An exposed tyrosine, set on a strand among hydrophobic neighbours and loops rich in glutamate and aspartate, marks the site considered here on a DUF4232 domain-containing protein from an unclassified Streptomyces. The binder is a 113-residue nanobody. Every structure is predicted, and every statement about binding is inferred from those structures rather than measured.

Target sequence: MDCTEDLLTVVVKKVSSPVNHLLIEAVNKGSRTCVLYEFPYMRFTADREEPVEPVEDSSPNAVVTLVPGATAYAGVTTASTDGSGAASGHRATTFGLVMLTEEDGGDQTEAQIPLPGGSLYVEDDSARVTYWQVSRGDALMW

Starting nanobody: QVQLQESGGGLVQPGGSLRLSCAASGTTSSIHLAGWYRQAPGKERELVASIISRRTKRYAESVEGRFTISRDNVKNTLYLQMNSLKPEDTAMYYCRDTLTQSWGQGTQVTVSS

Predicted structure:
Amino acid sequence: MDCTEDLLTVVVKKVSSPVNHLLIEAVNKGSRTCVLYEFPYMRFTADREEPVEPVEDSSPNAVVTLVPGATAYAGVTTASTDGSGAASGHRATTFGLVMLTEEDGGDQTEAQIPLPGGSLYVEDDSARVTYWQVSRGDALMW
Amino acid sequence: QVQLQESGGGLVQPGGSLRLSCAASGTTSSIHLAGWYRQAPGKERELVASIISRRTKRYAESVEGRFTISRDNVKNTLYLQMNSLKPEDTAMYYCRDTLTQSWGQGTQVTVSS
Repeated sequence: MDCTEDLLTVVVKKVSSPVNHLLIEAVNKGSRTCVLYEFPYMRFTADREEPVEPVEDSSPNAVVTLVPGATAYAGVTTASTDGSGAASGHRATTFGLVMLTEEDGGDQTEAQIPLPGGSLYVEDDSARVTYWQVSRGDALMW
Repeated sequence: QVQLQESGGGLVQPGGSLRLSCAASGTTSSIHLAGWYRQAPGKERELVASIISRRTKRYAESVEGRFTISRDNVKNTLYLQMNSLKPEDTAMYYCRDTLTQSWGQGTQVTVSS
């Protein structure tokens, strides 16, 4: 079965290293193993509706499954370090989340997930999200 | 609230091309997480192609390399360019906007000699 948003508890954490990173933690709160597809479909809620682009090279070699109680991770780069994305910069308070499935998101509605600290500077053109990972370290190496 | 209108279907010979269009109305936002599905008689509906983001698109194995999905944000229109059509591509084609859970009424594509 697919890991849909209603089967997960999603928490977003700010990390001190790497800079300009968030960590998404998704815990399977259901009673059955579910399959994680690709990456979180996410978009910041300010003036732009474009979703964050994935880091294609972060795609795992094996199918990612999540047993009950287990946690999956995705890393988010929120902004550039060289100023190159500053024109797309803004402050966001939430992001919309859809868990991808074989039919994109199926019949899920977009969940609004709070950003840590109430608001966060993001650059829509620079932001990137990893594919789902089974470890925190793998999610944060991109 | 969101209304989707497909067009561009028709009868075409094997090896031919068609371009399907899906115009969205009833919304001010761009179509996101949108795609084309098809259903042949006696078969289940299947995803053909989708746009996940500006740079990320998905294709069914059976159409990869032959079909191209694209989006015009100004016209709020989703396209499917279908090249090298085969009889197996014969189906009713539907567009879908996943975020609003909206479907179009479909456009028939028939590939036969």

Residues are numbered sequentially along each chain, not by an antibody scheme. Initially, CDR1 lies against that tyrosine, target Y41, while CDR2 reaches target F39 and E53, and CDR3 follows the target loop from G105 to Q108. Each mutant is made from, and compared with, the best nanobody so far, called the working design.

S50P makes the nanobody far less likely to bind, by the model. The CDR2 serine hydrogen-bonds to target D104, whereas the mutant cannot be placed reliably. Proline lacks the hydroxyl and constrains the backbone, and either effect could be responsible.

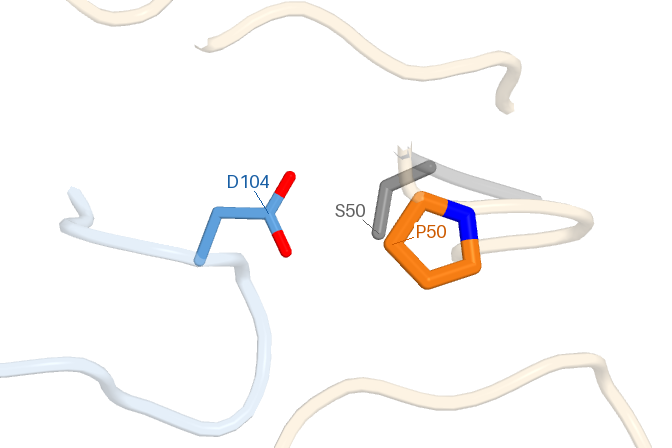
S50P is overlaid on the earlier pose near target D104, with the old side chain gray, the new one orange and target residues blue. Here and below, any dashes link polar atoms that lie close in one sampled model; a bond that most other predictions lack is treated as absent in the text.

R58N also sharply lowers the predicted chance of binding. This CDR2 arginine rests against target E38 in a salt bridge. Asparagine, shorter and neutral, cannot supply that pairing, which may explain why no dependable complex emerges.

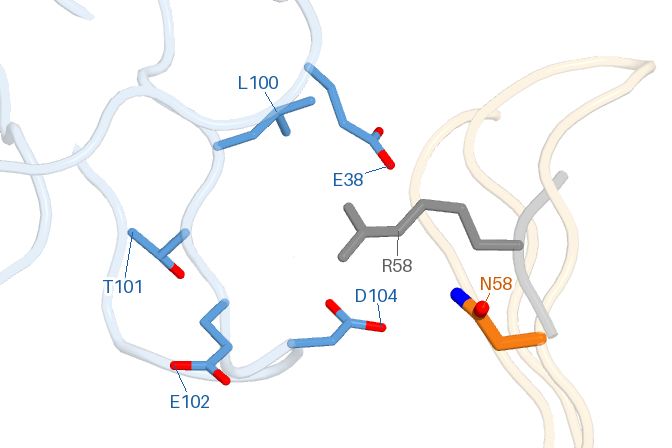
R58N is shown with target E38, E102 and D104.

With L33F, modelled binding becomes much less likely. The CDR1 leucine nestles among target Y41, V98, L100 and D104. Phenylalanine is also hydrophobic, yet leaves the pose uncertain, suggesting that shape matters in this patch.

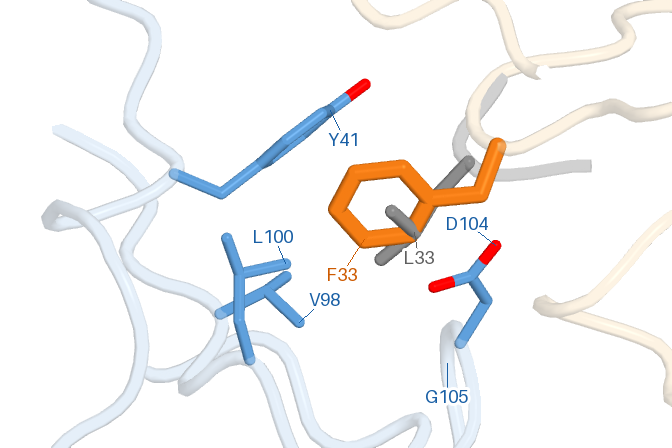
L33F appears among target Y41, V98, L100 and D104.

H32S leaves the predicted likelihood of binding about the same. In CDR1, histidine's packing against target E49 gives way to a serine hydrogen bond with target R43, while binder Y37 and R58 lose their packing against target E103 and E38. Gains and losses may cancel, and the replacement is not kept.

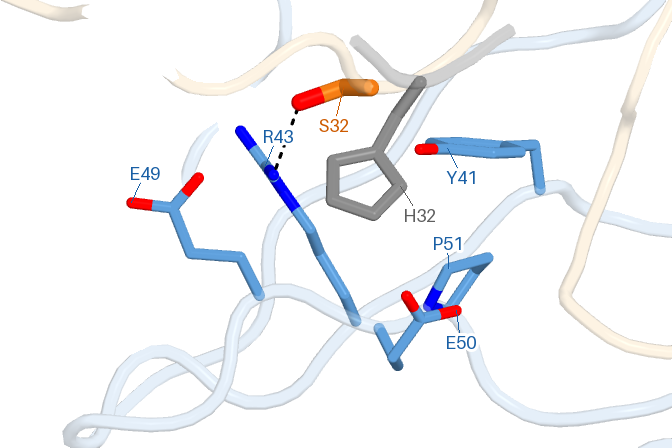
H32S is drawn beside target R43 and E49.

The T98I mutant is less likely to bind, by the model. Threonine in CDR3 contacts target G105, and isoleucine reaches target D104 as well. However, binder L33, Y37 and I52 lose packing against target D104, E103 and L100, respectively, so the added bulk may unsettle the surrounding fit.

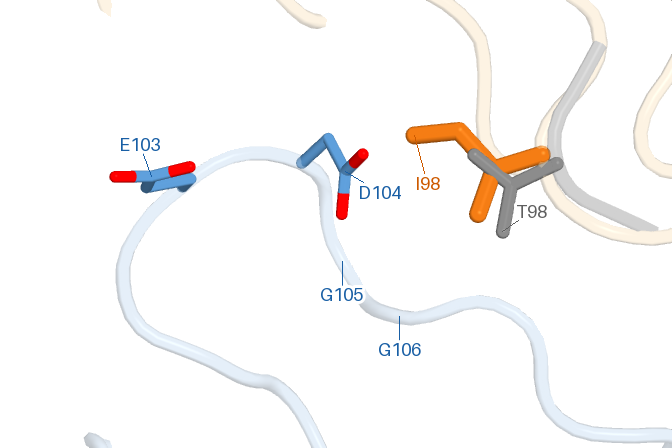
T98I faces the target loop from E103 to G106.

For S53G, the model finds binding far less likely. The CDR2 serine lies against target P51 and hydrogen-bonds to target E53, but the mutant has no trustworthy placement. Glycine removes the side chain and may also loosen the loop.

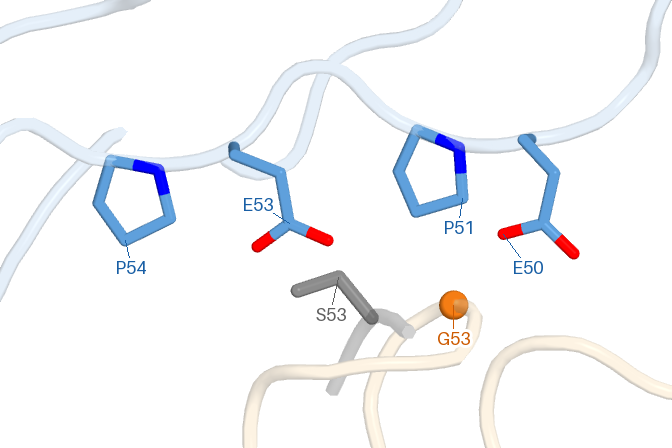
S53G is overlaid on the earlier pose near target P51 and E53.

S50Y/I52Y greatly reduces the computed likelihood of binding. In the working design, these CDR2 positions supply the hydrogen bond to target D104 and packing against target F39 and L100. The mutant's pose is unresolved, perhaps through crowding by the rings, although neither replacement can be blamed alone.

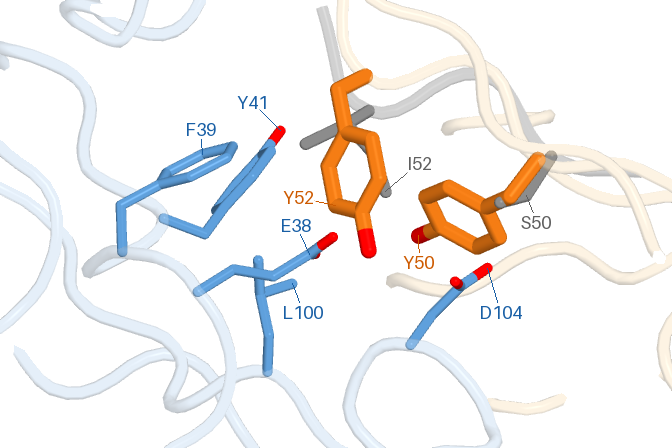
S50Y/I52Y is overlaid on the earlier pose near target F39, L100 and D104.

S30N/T56V is more likely to bind, by the model, and becomes the working design. CDR1 position 30 only grazes target E49, before and after. In CDR2, valine retains threonine's packing against target F39 and P54 but gives up its hydrogen bond to target E53, and binder S53 and R58 lose packing against target P51 and E38. A methyl may suit the phenyl and proline rings better than a hydroxyl does, but the paired replacements cannot be credited separately.

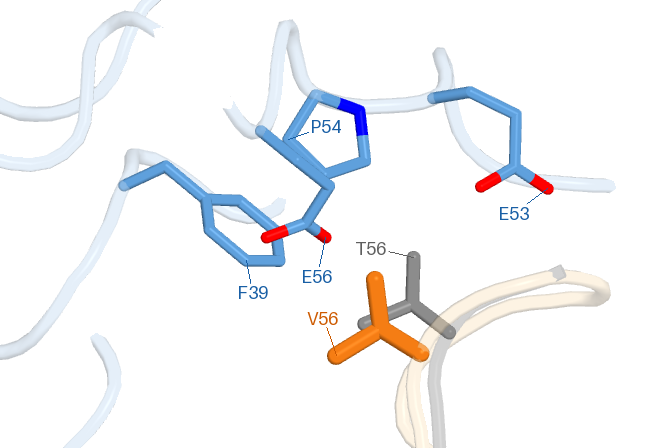
T56V is shown with target F39, E53 and P54.

After R96E/T98Q, predicted binding is far less likely. In CDR3, R96 hydrogen-bonds to the backbone of target G106 and forms a salt bridge with target D107, while T98 meets target G105. The mutant finds no convincing orientation. Glutamate is plausibly repelled by this acidic loop, though the glutamine may contribute.

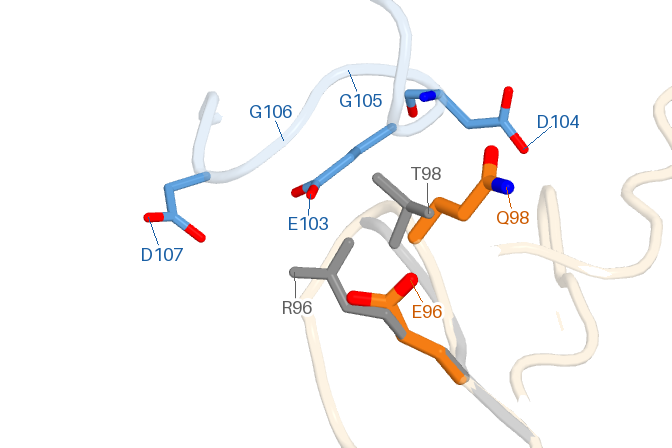
R96E/T98Q is overlaid on the earlier pose near target G105, G106 and D107.

R55K makes little difference to the modelled chance of binding and is not retained. The CDR2 arginine engages target E53 through packing and a backbone hydrogen bond, but sits near the like charge of target R128. Lysine merely brushes target E53 and E56, so the contacts do not readily explain the tie.

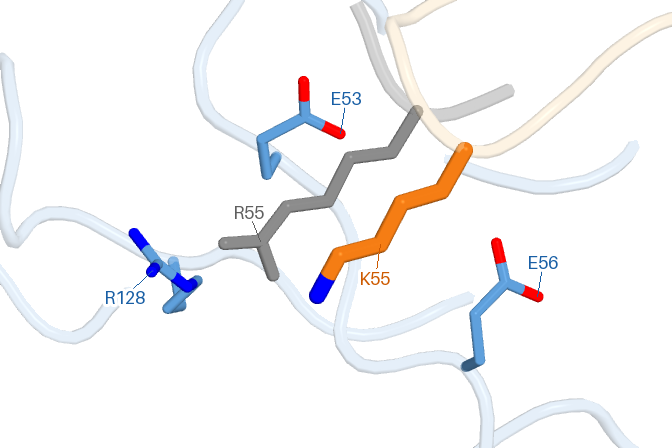
R55K appears with target E53, E56 and R128.

The model rates L33Y much less likely to bind. Leucine here fits against target Y41, V98 and D104, whereas tyrosine yields no reliable arrangement. As with phenylalanine, a broad, flat ring seems poorly matched to the space.

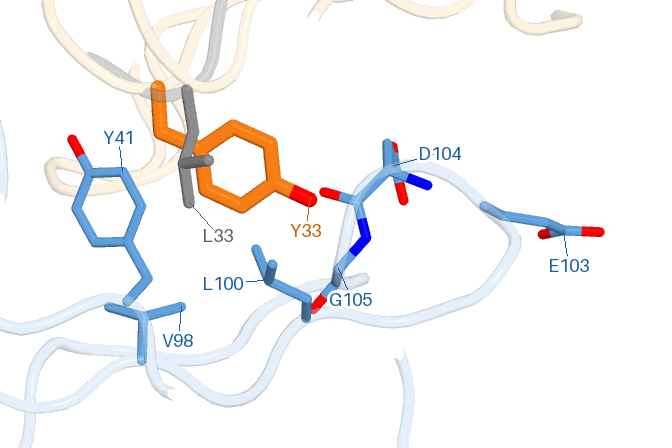
L33Y is drawn among target Y41, V98 and D104.

T98V raises the predicted likelihood of binding and is carried forward. Valine lies against target G105 just as threonine does, so no new contact explains the gain. Given the isoleucine result, this CDR3 position appears to prefer a nonpolar side chain of threonine's size.

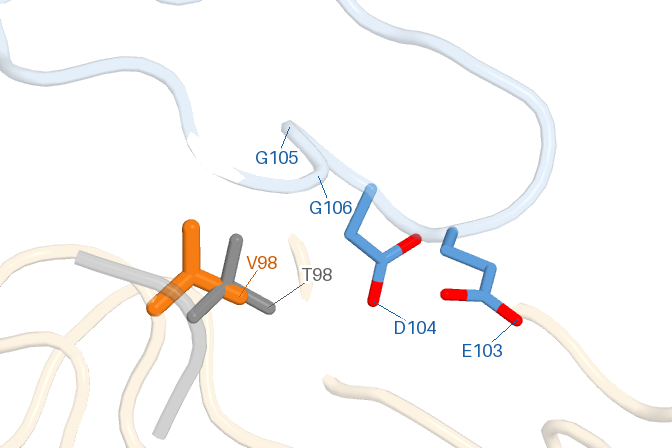
T98V is shown beside target D104, G105 and G106.

L33H/R55I leaves the nanobody far less likely to bind in the model. The original residues contact the target's Y41 patch and E53, respectively, and the mutant cannot be positioned with confidence. Earlier results with rings at binder position 33 cast suspicion on histidine, but its effect is not isolated.

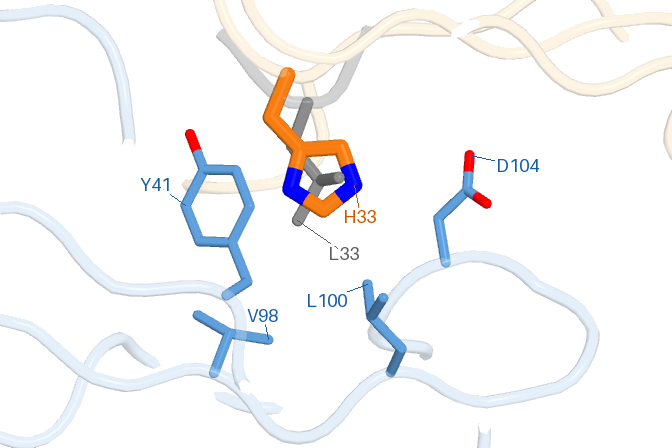
L33H is overlaid on the earlier pose near target Y41, V98 and D104.

With V56R, the computed chance of binding falls steeply. Arginine preserves valine's packing against target F39 and P54 and adds a salt bridge to target E56, while binder I52 and N73 gain contact with target Y41 and E49. Against this, binder L33 and I52 lose packing with target V98 and L100, and binder R54 loses its backbone hydrogen bond to target E53. Accommodating the long side chain apparently costs more than the charge pair returns.

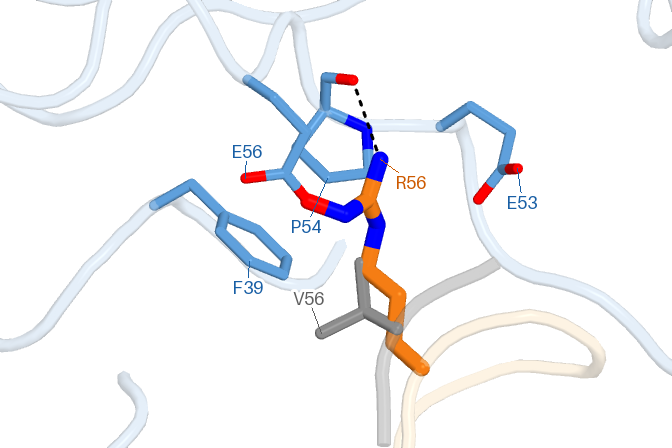
V56R appears with target F39, P54 and E56.

Q101G is far less likely to bind, by the model. The CDR3 glutamine lies along target D107 and hydrogen-bonds to the backbone of target Q108, whereas glycine holds no lasting contact. Binder Y37 trades packing against target E103 for a hydrogen bond to its backbone, and binder H32 gains one to the backbone of target E49, but these seem insufficient compensation.

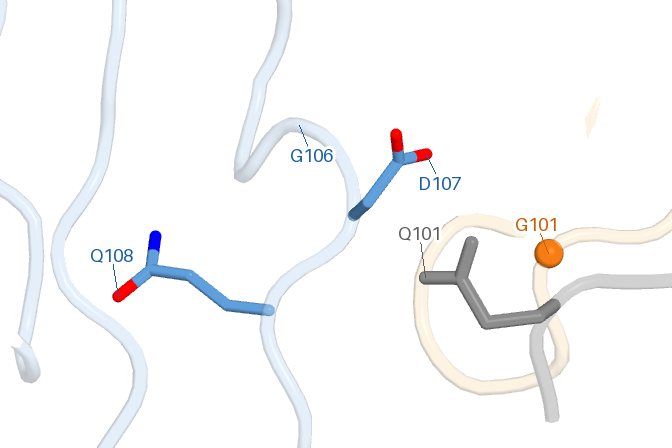
Q101G is drawn beside target G106, D107 and Q108.

H32N makes predicted binding more likely and joins the working design. Histidine by now only skims target Y41, R43, E49 and E50. Asparagine hydrogen-bonds to the backbone of target E49, and binder framework residue Y37 gains a hydrogen bond to the backbone of target E103. The compact amide may reach the main chain more readily than the ring.

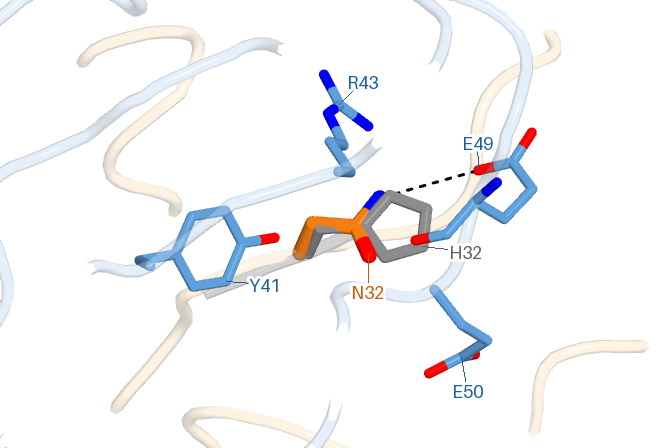
H32N is shown with target Y41, R43, E49 and E50.

Under S53R, the modelled prospect of binding drops sharply. Serine tucks against target P51 and hydrogen-bonds to target E53, while arginine gives no credible pose despite the acidic surroundings. Together with the glycine result, this suggests a need for a small hydrogen-bonding side chain.

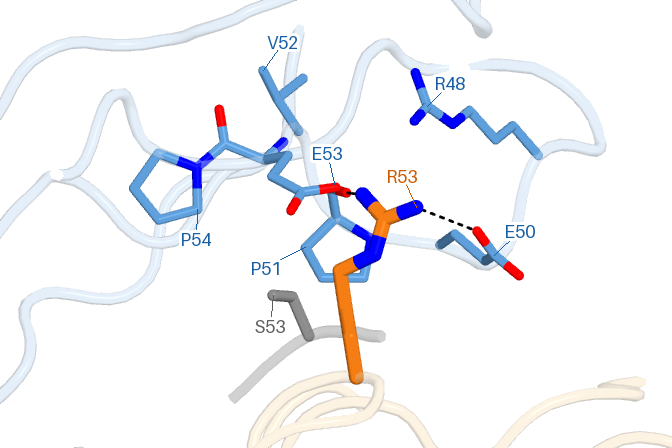
S53R appears near target E50, P51 and E53.

L33S renders binding much less likely, according to the model. Leucine's packing against target Y41, V98 and D104 gives way to an uncertain placement. Serine is probably too small and polar for a patch that also disfavors rings.

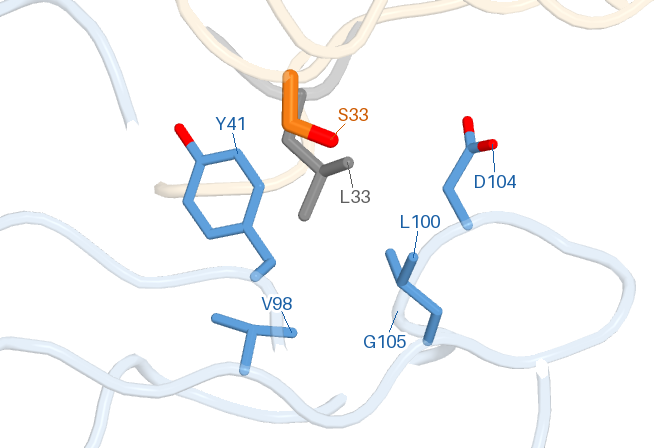
L33S is overlaid on the earlier pose near target Y41, V98 and D104.

The best design overall carries S30N/H32N/T56V/T98V. Its interface is predicted with confidence, and by the model it is far more likely to bind than the starting nanobody.

Final nanobody: QVQLQESGGGLVQPGGSLRLSCAASGTTSNINLAGWYRQAPGKERELVASIISRRVKRYAESVEGRFTISRDNVKNTLYLQMNSLKPEDTAMYYCRDVLTQSWGQGTQVTVSS

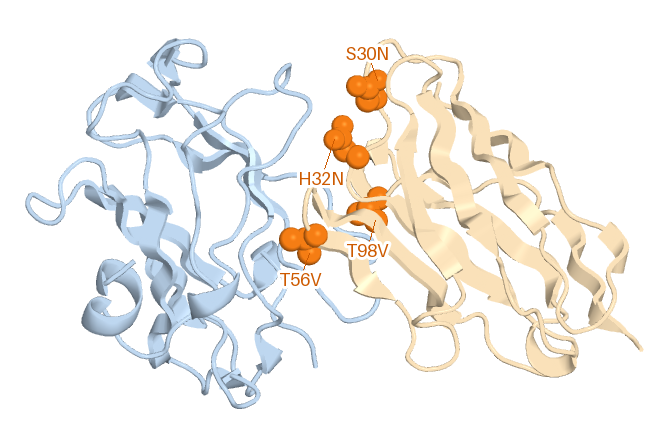
The final complex is shown with the target pale blue, the binder pale orange and side chains that differ from the start as orange spheres.

Against this target, the predictions favor closely fitted aliphatic side chains: binder L33 on the target's Y41 patch, I52 against target F39 and L100, and valines at binder positions 56 and 98 against target P54 and G105, respectively, although V56 is favored only in a mutant that also introduces N30. Around these, they favor compact hydrogen-bonding residues, with binder N32, S50 and S53 meeting the target's E49 backbone, D104 and E53. Longer polar side chains complete the interface, binder R58 pairing with target E38, and binder R96 and Q101 holding the target backbone at G106 and Q108.

The predictions disfavor rings or serine at binder position 33, extra bulk at 98, proline at 50, glycine at 53 or 101, and asparagine in place of R58. They also disfavor arginine at binder positions 53 and 56, which suggests that even on this acidic surface, fit matters more than added positive charge.